Target, a DUF493 domain-containing protein from Bradymonadales: MTERSSLLDKLKAVHEFPGSYVFKVIGTNSPEFISRVVQAAVIVLGEPSEISISTRESSGGKHLSVTLTVEVHEAEAVLDIYELLRVVEGVRFLL

Starting design, a minibinder of 85 residues: MKKKIEEFIIEIIEEIVKLANKNEPKELIKMLDEFEKFVKESANSSDDDDDDEIDLLIDIFDEVKDLVKDGNFKELEIWAIIIII

Structure prediction before any mutation:
């Protein structure tokens, strides 16, 4: 069985779907970075109305932390968003 | 440098999840504060320009503390699962 199938099983064991999920993305302090992060979530969800966004400068002031609160209907959406977020230009760390 | 941060996070993830499962948010916050102190002391012993990496690690711990304070322990558990992969 694939590692993805094992991850999906673990996600379903600890998180209810549908439900709210929080992603935290730390990266480049620029508006383009914010746009790329939002676009990744929109690509998976198809509807921007299910995404709530907040940003803040990190404690060191060199980075931007983007918090996505997303209504996710299935565990696969969480993994798909993480996979897209990992390849966003400017991402330094992903929670 | 990125590899060092990821290895450090992996080493502490199990302890983070353990404390979250015990419903001990104050101990978890205290442990994260101690790790931040350790990271800052390690940077002081370095001659190179690691300010960006130190800031990143501190930022990561700050976001983890926010999840703990907001009661989002399940997200931490999922994150631990995903980062290990």
């Amino acid at each position: 069985m694939t590692e993805r199938s094992s991850l999906l099983d673990k996600l379903k064991a600890v998180h209810e779907f549908p439900g709210s999920y929080v992603f935290k993305v730390i990266g480049t302090n620029s508006p383009e970075f914010i746009s790329r992060v939002v676009q990744a979530a929109v690509i998976v969800l198809g509807e921007p109305s299910e995404i709530s966004i907040s940003t803040r400068e990190s404690s060191g002031g060199k980075h931007l932390s983007v918090t996505l609160t997303v209504e996710v209907h299935e565990a696969e959406a969480v993994l798909d968003i993480y996979e897209l977020l990992r390849v966003v230009e400017g991402v330094r760390f992903l929670l | 440098m990125k590899k060092k941060i990821e290895e450090f996070i992996i080493e502490i993830i199990e302890e983070i999840v353990k404390l979250a499962n015990k419903n001990e948010p104050k101990e978890l916050i205290k442990m994260l504060d101690e790790f931040e102190k350790f990271v800052k002391e390690s940077a002081n012993s370095s001659d190179d320009d690691d300010d960006d990496e130190i800031d990143l690690l501190i930022d990561i711990f700050d976001e983890v503390k926010d999840l703990v304070k907001d009661g989002n322990f399940k997200e931490l558990e999922i994150w631990a699962i995903i980062i290990i992969i």

The site spanned a sheet and the helices beside it. On the sheet, the target presented hydrophobic side chains (V22, I26, F93, L95) among basic and polar ones (K24, R56, H63, S65, R92). Alongside lay a largely nonpolar groove lined by L7, L11, V14, Y21, L79 and Y82. The starting binder laid its acidic helix 3 across the sheet and turned helix 4 toward the groove. Every structure and outcome described here came from prediction, and no binding was measured. Each step made replacements in the parent, the best design up to that point.

The first step modeled D51->P + K74->G, and the pair appeared to enhance binding. Binder D51 had only grazed target K62, and the proline made no steady contact. K74 had rested on target V14, whereas the glycine merely brushed V14 and H15. With no contact gained, the interface offered little explanation, though removing a lysine may have suited so basic a site. This design became the parent.

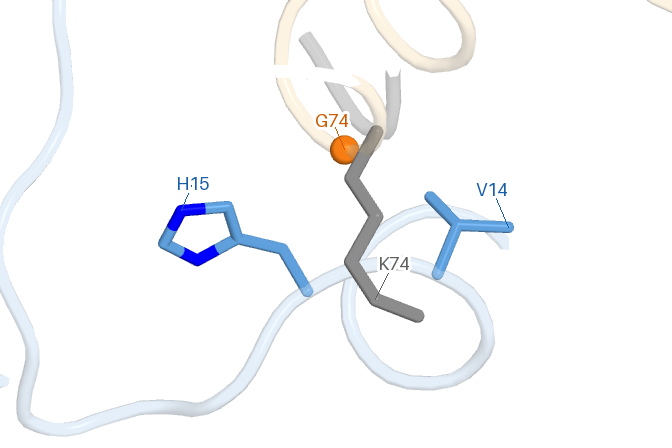
K74->G beside target V14 and H15, with the old side chain in gray, the new one in orange and target residues in blue. Each close-up shows one of several predicted models, with close polar atoms joined by dashes; the text counts only contacts that most of the models share.

The I60->T + I85->S change was predicted to be neutral for binding, and the parent stood. Threonine lay against target F93 as isoleucine had, and residue 85 remained at the fringe of target L7. A smaller, more polar side chain that kept its β-branch was evidently adequate at position 60.

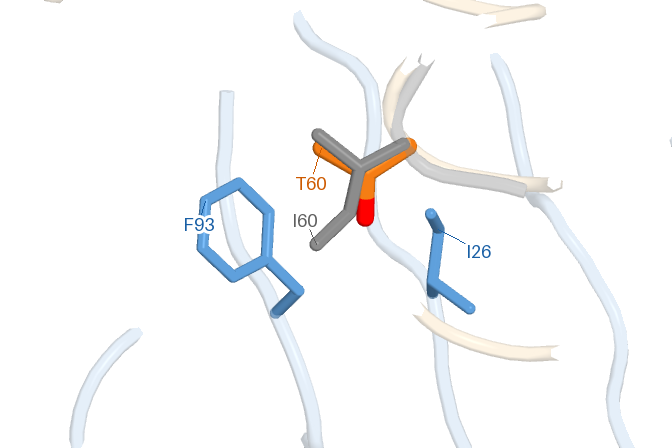
I60->T with target I26 and F93.

For the E77->Q + I78->E variant, computed binding was far weaker than the parent's. Binder I78 had packed among target L11, V14, H15 and Y21, and E77 against V14; neither replacement kept a steady contact. Across the interface, binder D52 lost its links to target H63 and R92. The likeliest cause was the carboxylate at 78, which would be costly to strip of water in a nonpolar groove.

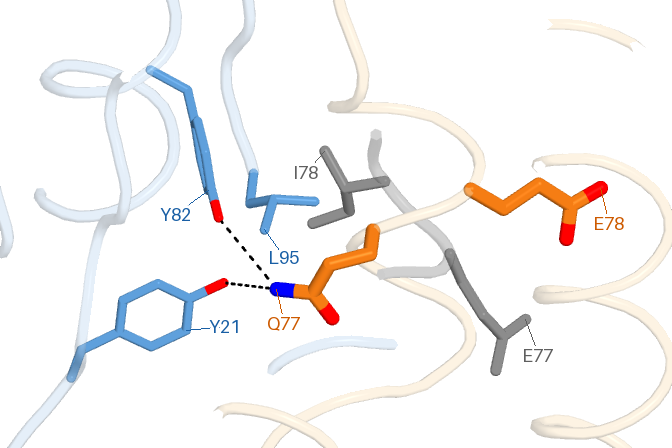
I78->E and E77->Q near target Y21, Y82 and L95, with the old binder laid onto the new pose.

With I9->V + W79->H, the target was expected to be held more weakly. Valine made closer contact with target F93 than I9 had. Histidine preserved the tryptophan's packing on target F93 and L95 and its hydrogen bond to the L94 backbone, but binder I78 slipped off target H15 and Y21. The smaller ring may have covered this hydrophobic patch less well.

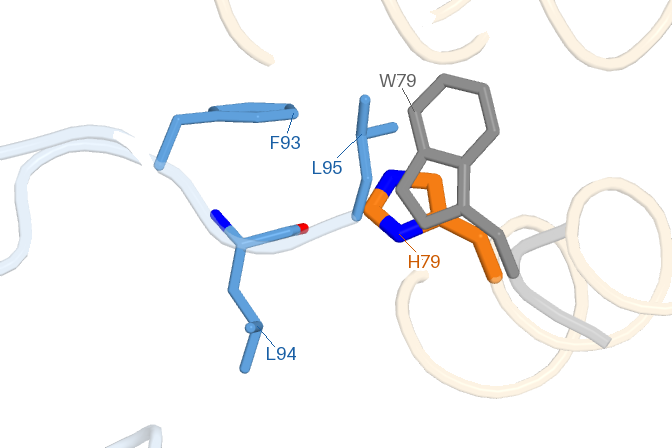
W79->H with target F93, L94 and L95.

Modeled next was K2->D + I82->Q, which appeared to strengthen binding. Binder K2 had hovered near the like charge of target R92, and the aspartate formed a salt bridge with it. Glutamine kept the packing of I82 on target Y82, reached L7 and hydrogen-bonded to R86. Binder D55 also engaged the target backbone at G60 and K62. Each replacement gave an arginine a polar partner, so either could have contributed, and both were carried forward.

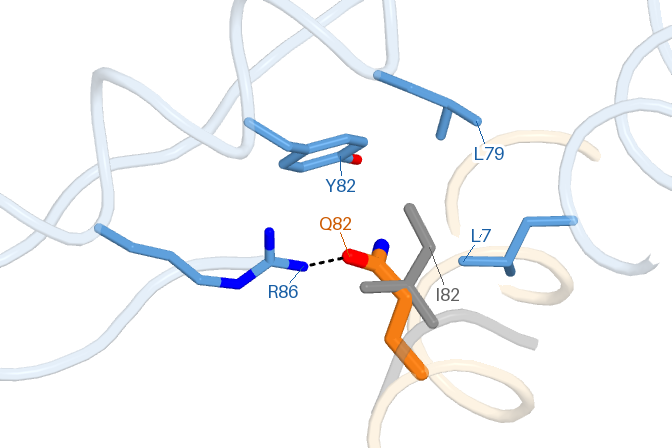
I82->Q among target L7, L79, Y82 and R86.

The F73->Y + W79->F change hurt predicted binding. Position 73 had no steady target contact in either form. Phenylalanine at 79 still sat on target F93 and L95, although binder I5 lost touch with F93. As with histidine, a single ring may have been a poor substitute for the broad indole, but an effect of Y73 on the binder's own fold could not be excluded.

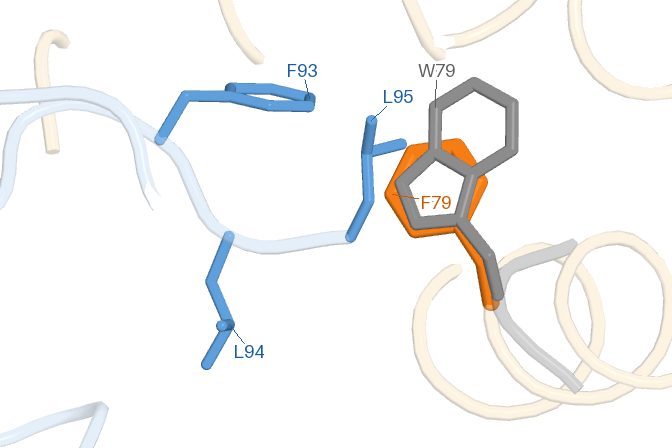
W79->F with target F93, L94 and L95.

The I60->A + E75->N variant was assessed as a weaker binder than the parent in the model. Alanine still touched target F93, with less surface to offer. Binder E75 had packed on target Y21 and V22 and hydrogen-bonded to the V22 backbone. The shorter asparagine retained that bond and added one to H15, but gave up the packing on V22. Either shortening could have been responsible.

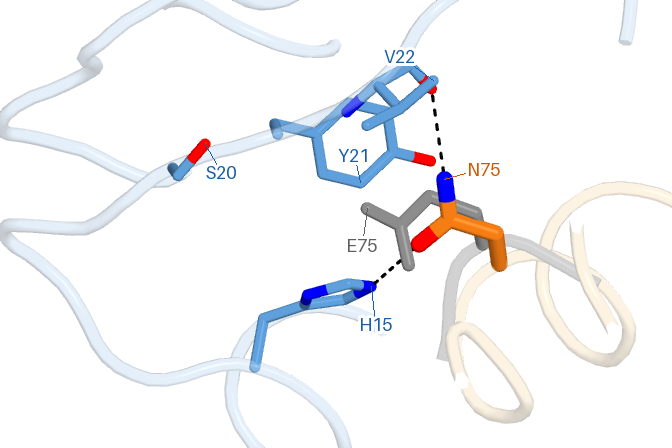
E75->N beside target H15, S20, Y21 and V22.

Given M1->L + E75->N, the binder was predicted to hold the target less tightly. Leucine reproduced the contacts of methionine with target R92 and F93, while N75 again traded packing on V22 for a hydrogen bond to H15. The recurrence with a different partner pointed toward position 75, where glutamate's length or charge seemed to matter more than an added hydrogen bond.

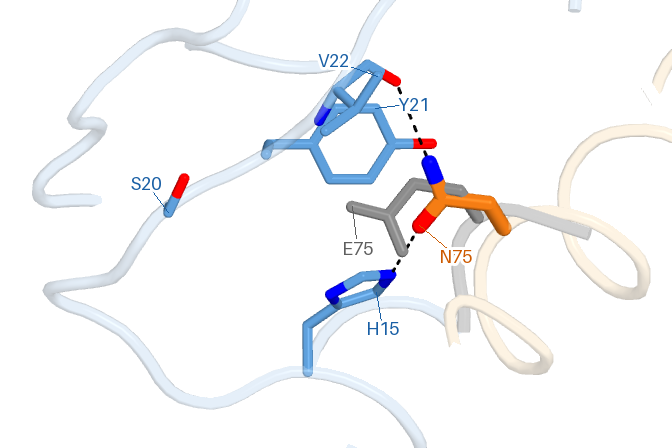
E75->N and the surrounding target residues H15, S20, Y21 and V22.

When I9->V + D55->L was modeled, it appeared to impair binding. Position 9 stayed marginal, with valine just reaching target F93. Binder D55 had hydrogen-bonded to target S58 and H63 and to the backbone of G60 and K62. Leucine, whose side chain cannot accept hydrogen bonds, only skimmed S59 and G60. This loop probably preferred a polar partner, although V9 had also been present in an earlier setback.

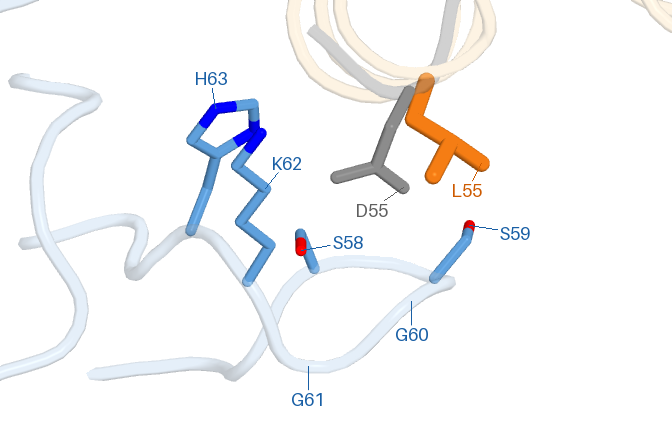
D55->L against the target segment from S58 to H63.

The N72->L + I78->F + I85->Q change helped predicted binding. Leucine packed on target V22, which N72 had scarcely reached. Binder I78 had lain against target K10, L11 and V14, whereas the phenylalanine contacted L7, L11, L79 and Y82, bridging the helices on both sides of the groove. Residue 85 stayed peripheral. Fuller hydrophobic burial at 72 and 78 was a plausible source of the gain, and all three replacements entered the parent.

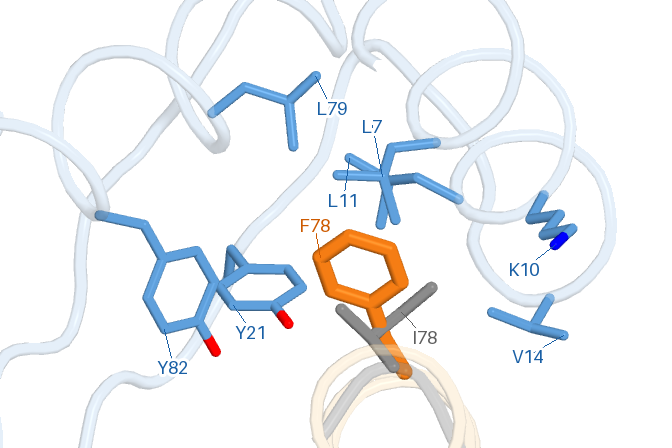
I78->F among target L7, K10, L11, V14, Y21, L79 and Y82.

In the E63->D + E75->Y variant, modeled binding fell far below that of the parent. Binder E63 had formed salt bridges with both target K24 and R56; aspartate, one methylene shorter, kept only the one to R56. Tyrosine at 75 still packed on target Y21 and V22, but its backbone hydrogen bond went to S20 instead of V22. Both positions may have depended on glutamate's particular reach, and their effects could not be separated.

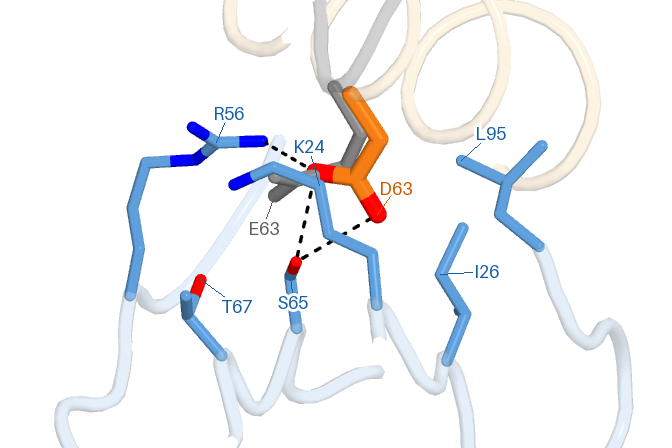
E63->D with target K24, I26, R56, S65, T67 and L95.

With I5->V + E77->K in place, the target was expected to be held more tightly. Valine kept the contact with target F93, and binder I9 now joined it there. Lysine lay on target V14 as glutamate had. The trimmed side chain may have let helix 1 settle against F93, but the contacts changed too little to explain the gain firmly. The variant became the parent.

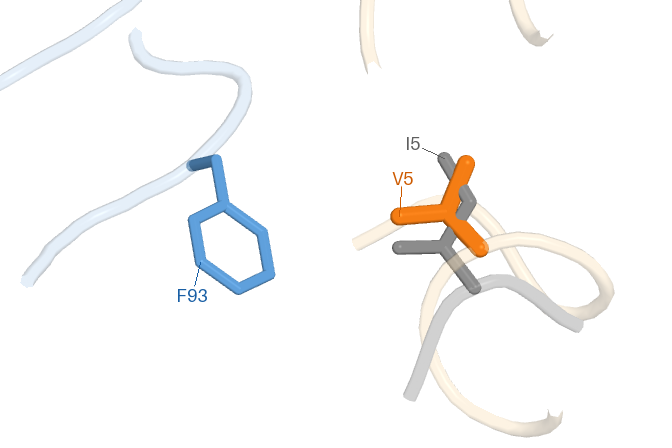
I5->V next to target F93.

The following step modeled D52->S + E75->N, which appeared to weaken binding. Binder D52 had formed salt bridges with target K62 and R92 and a hydrogen bond with H63, while serine managed only a hydrogen bond to R92. N75 lost the packing on target V22 and the bond that E75 now made to H15. Since asparagine had accompanied earlier losses, the serine could not be assumed to be at fault.

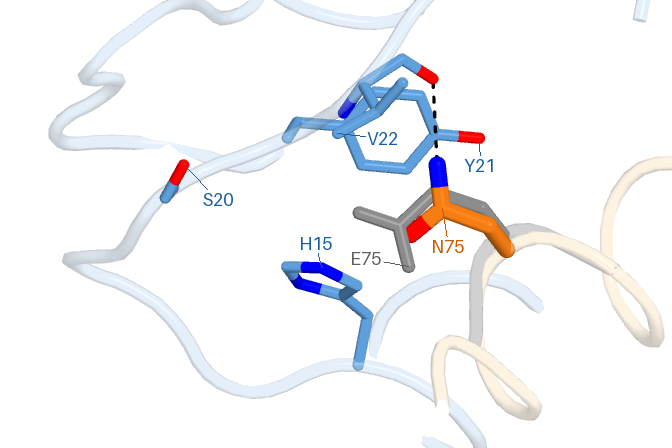
E75->N near target H15, S20, Y21 and V22.

The M1->L + D49->A change made no appreciable difference to predicted binding and was not kept. The first residue moved from target F93 to R92, and position 49 had no steady contact before or after. This tolerance of leucine strengthened the inference that N75 had caused the decline seen with M1->L + E75->N.

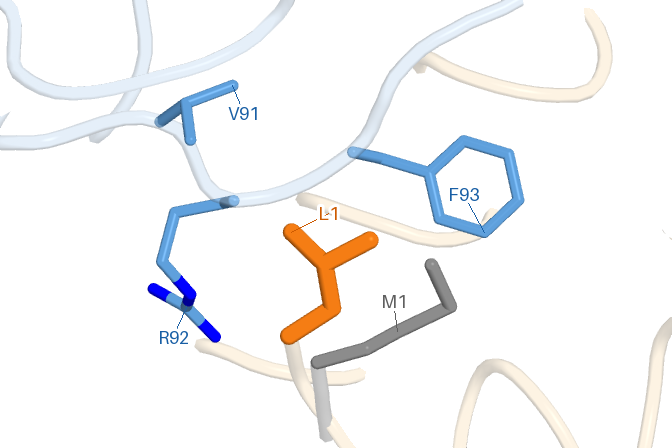
M1->L with target V91, R92 and F93.

For I60->A + K69->R, computed binding was weaker than the parent's. Neither residue at 69 engaged the target steadily. Alanine stayed on target F93, but binder V5 and I9 both left that ring, and binder D2 lost its salt bridge to target R92. Given that threonine had been tolerated, position 60 seemed to need some bulk, perhaps to support the cluster around F93.

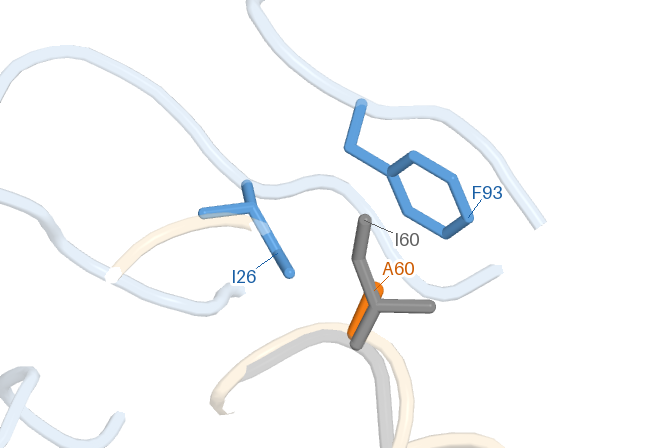
I60->A beside target I26 and F93.

With E63->K + L72->Y, the predicted hold on the target was much weaker. The charge reversal abolished the salt bridges to target K24 and R56, and the lysine turned to the backbone of V22 and L95. Tyrosine lost the leucine's contact with V22. The whole binder shifted, drawing its L56 off target I26 and R92. Repulsion from the basic pair was a likely cause, possibly compounded by a poor fit at 72.

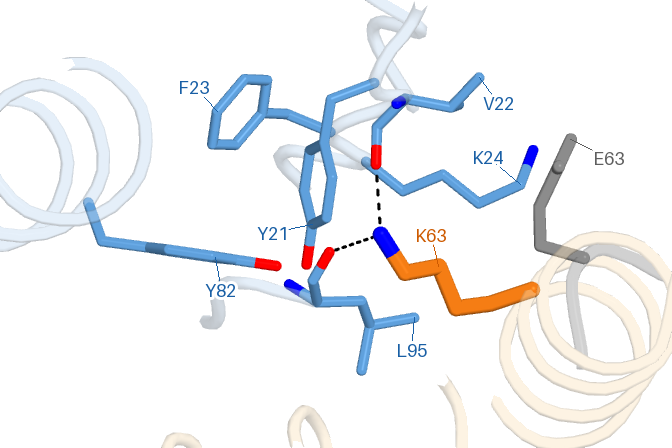
E63->K near target Y21, V22, F23, K24, Y82 and L95, with the old binder laid onto the new pose.

In the model, I60->A + F78->L + I81->A appeared to impair binding. Leucine stayed in the groove, on target L11, Y21, L79 and Y82, but did not reach L7 as phenylalanine had. A81 barely met target K10, against which I81 had packed, and A60 remained on F93. All three replacements removed nonpolar surface, and since A60 had featured in other losses, the cost of L78 itself was uncertain.

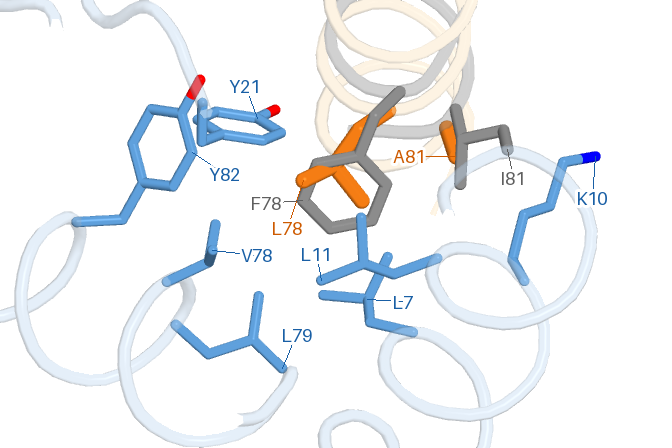
F78->L and I81->A with target L7, K10, L11, Y21, L79 and Y82.

The E75->N + W79->F change hurt predicted binding severely. Asparagine again gave up the packing on target V22 and the hydrogen bond to H15. Phenylalanine remained on target F93 and L95, while binder V5 lost F93. Each replacement had previously been part of a more moderate decline, so the result was consistent with two penalties accumulating on neighboring turns of helix 4.

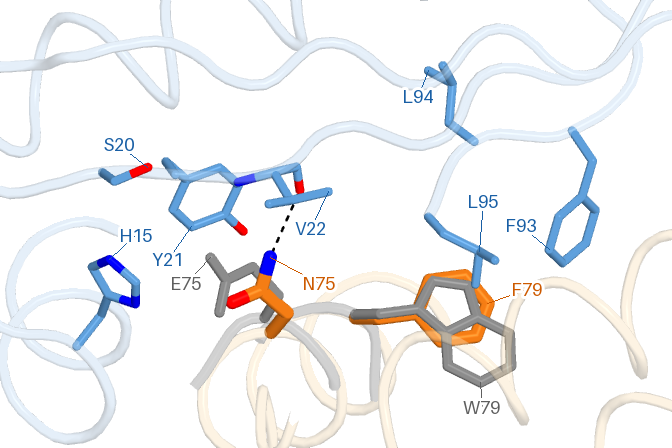
E75->N and W79->F with target H15, S20, Y21, V22, F93, L94 and L95.

The D2->P + D52->H variant was on par with the parent in computed binding and did not replace it. Proline gave up the salt bridge to target R92. Histidine packed on target K62 but lost the aspartate's bridges to K62 and R92 and its hydrogen bond to H63. These ion pairs at the rim were apparently dispensable, perhaps because water could take their place. That also suggested that Q82 had mattered more than D2 when the two were introduced.

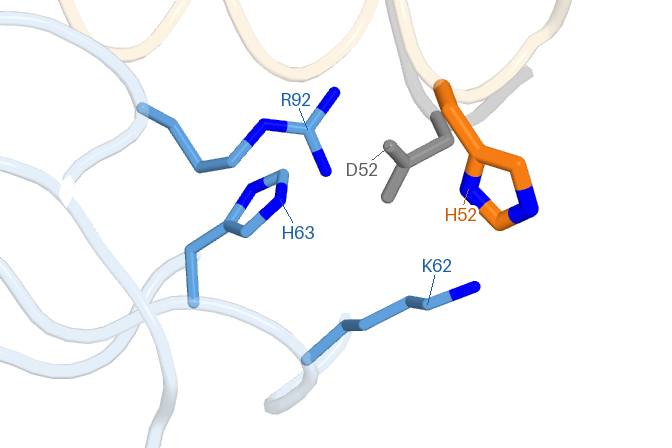
D52->H with target K62, H63 and R92.

The best design overall was the parent established by I5->V + E77->K: MDKKVEEFIIEIIEEIVKLANKNEPKELIKMLDEFEKFVKESANSSDDDDPDEIDLLIDIFDEVKDLVKDGLFGELKFWAIQIIQ

It carried K2->D + I5->V + D51->P + N72->L + K74->G + E77->K + I78->F + I82->Q + I85->Q. Its predicted binding was far better than that of the starting design, and its interface was modeled with confidence.

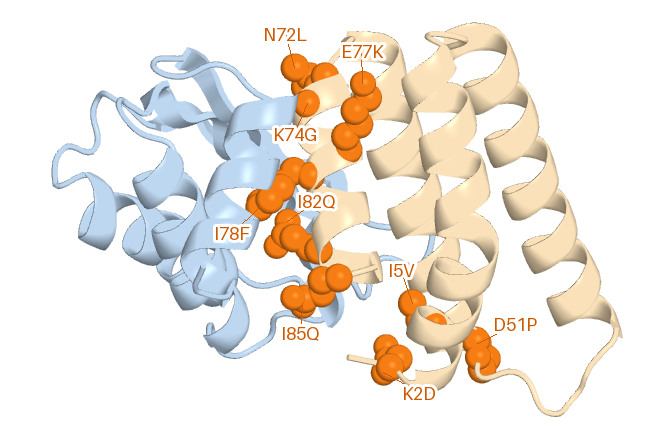
The final complex, with the target in pale blue, the binder in pale orange and side chains that differ from the start as orange spheres.

Replacements were always tested in groups, so the preferences of single positions remained inferences. The predictions favored a large hydrophobic residue at binder position 78, best represented by phenylalanine, in the groove of target L7, L11, L79 and Y82. They favored tryptophan at 79 over target F93 and L95, with a side chain larger than alanine at 60 and small branched aliphatics on helix 1 completing the cluster around F93. Glutamate was preferred at 63, where it reached both target K24 and R56, and at 75, along target Y21 and V22. Leucine at 72 against target V22, glutamine at 82 toward target R86 and aspartate at 55 near the target loop also belonged to the better designs.

Binder positions 1, 2, 49, 52 and 85 tolerated the occasional substitution with little predicted effect. The replacements to avoid, on these predictions, were a charge in the groove at 78, a shorter or positive side chain at 63, asparagine or tyrosine at 75, a smaller ring at 79, alanine at 60 and leucine at 55.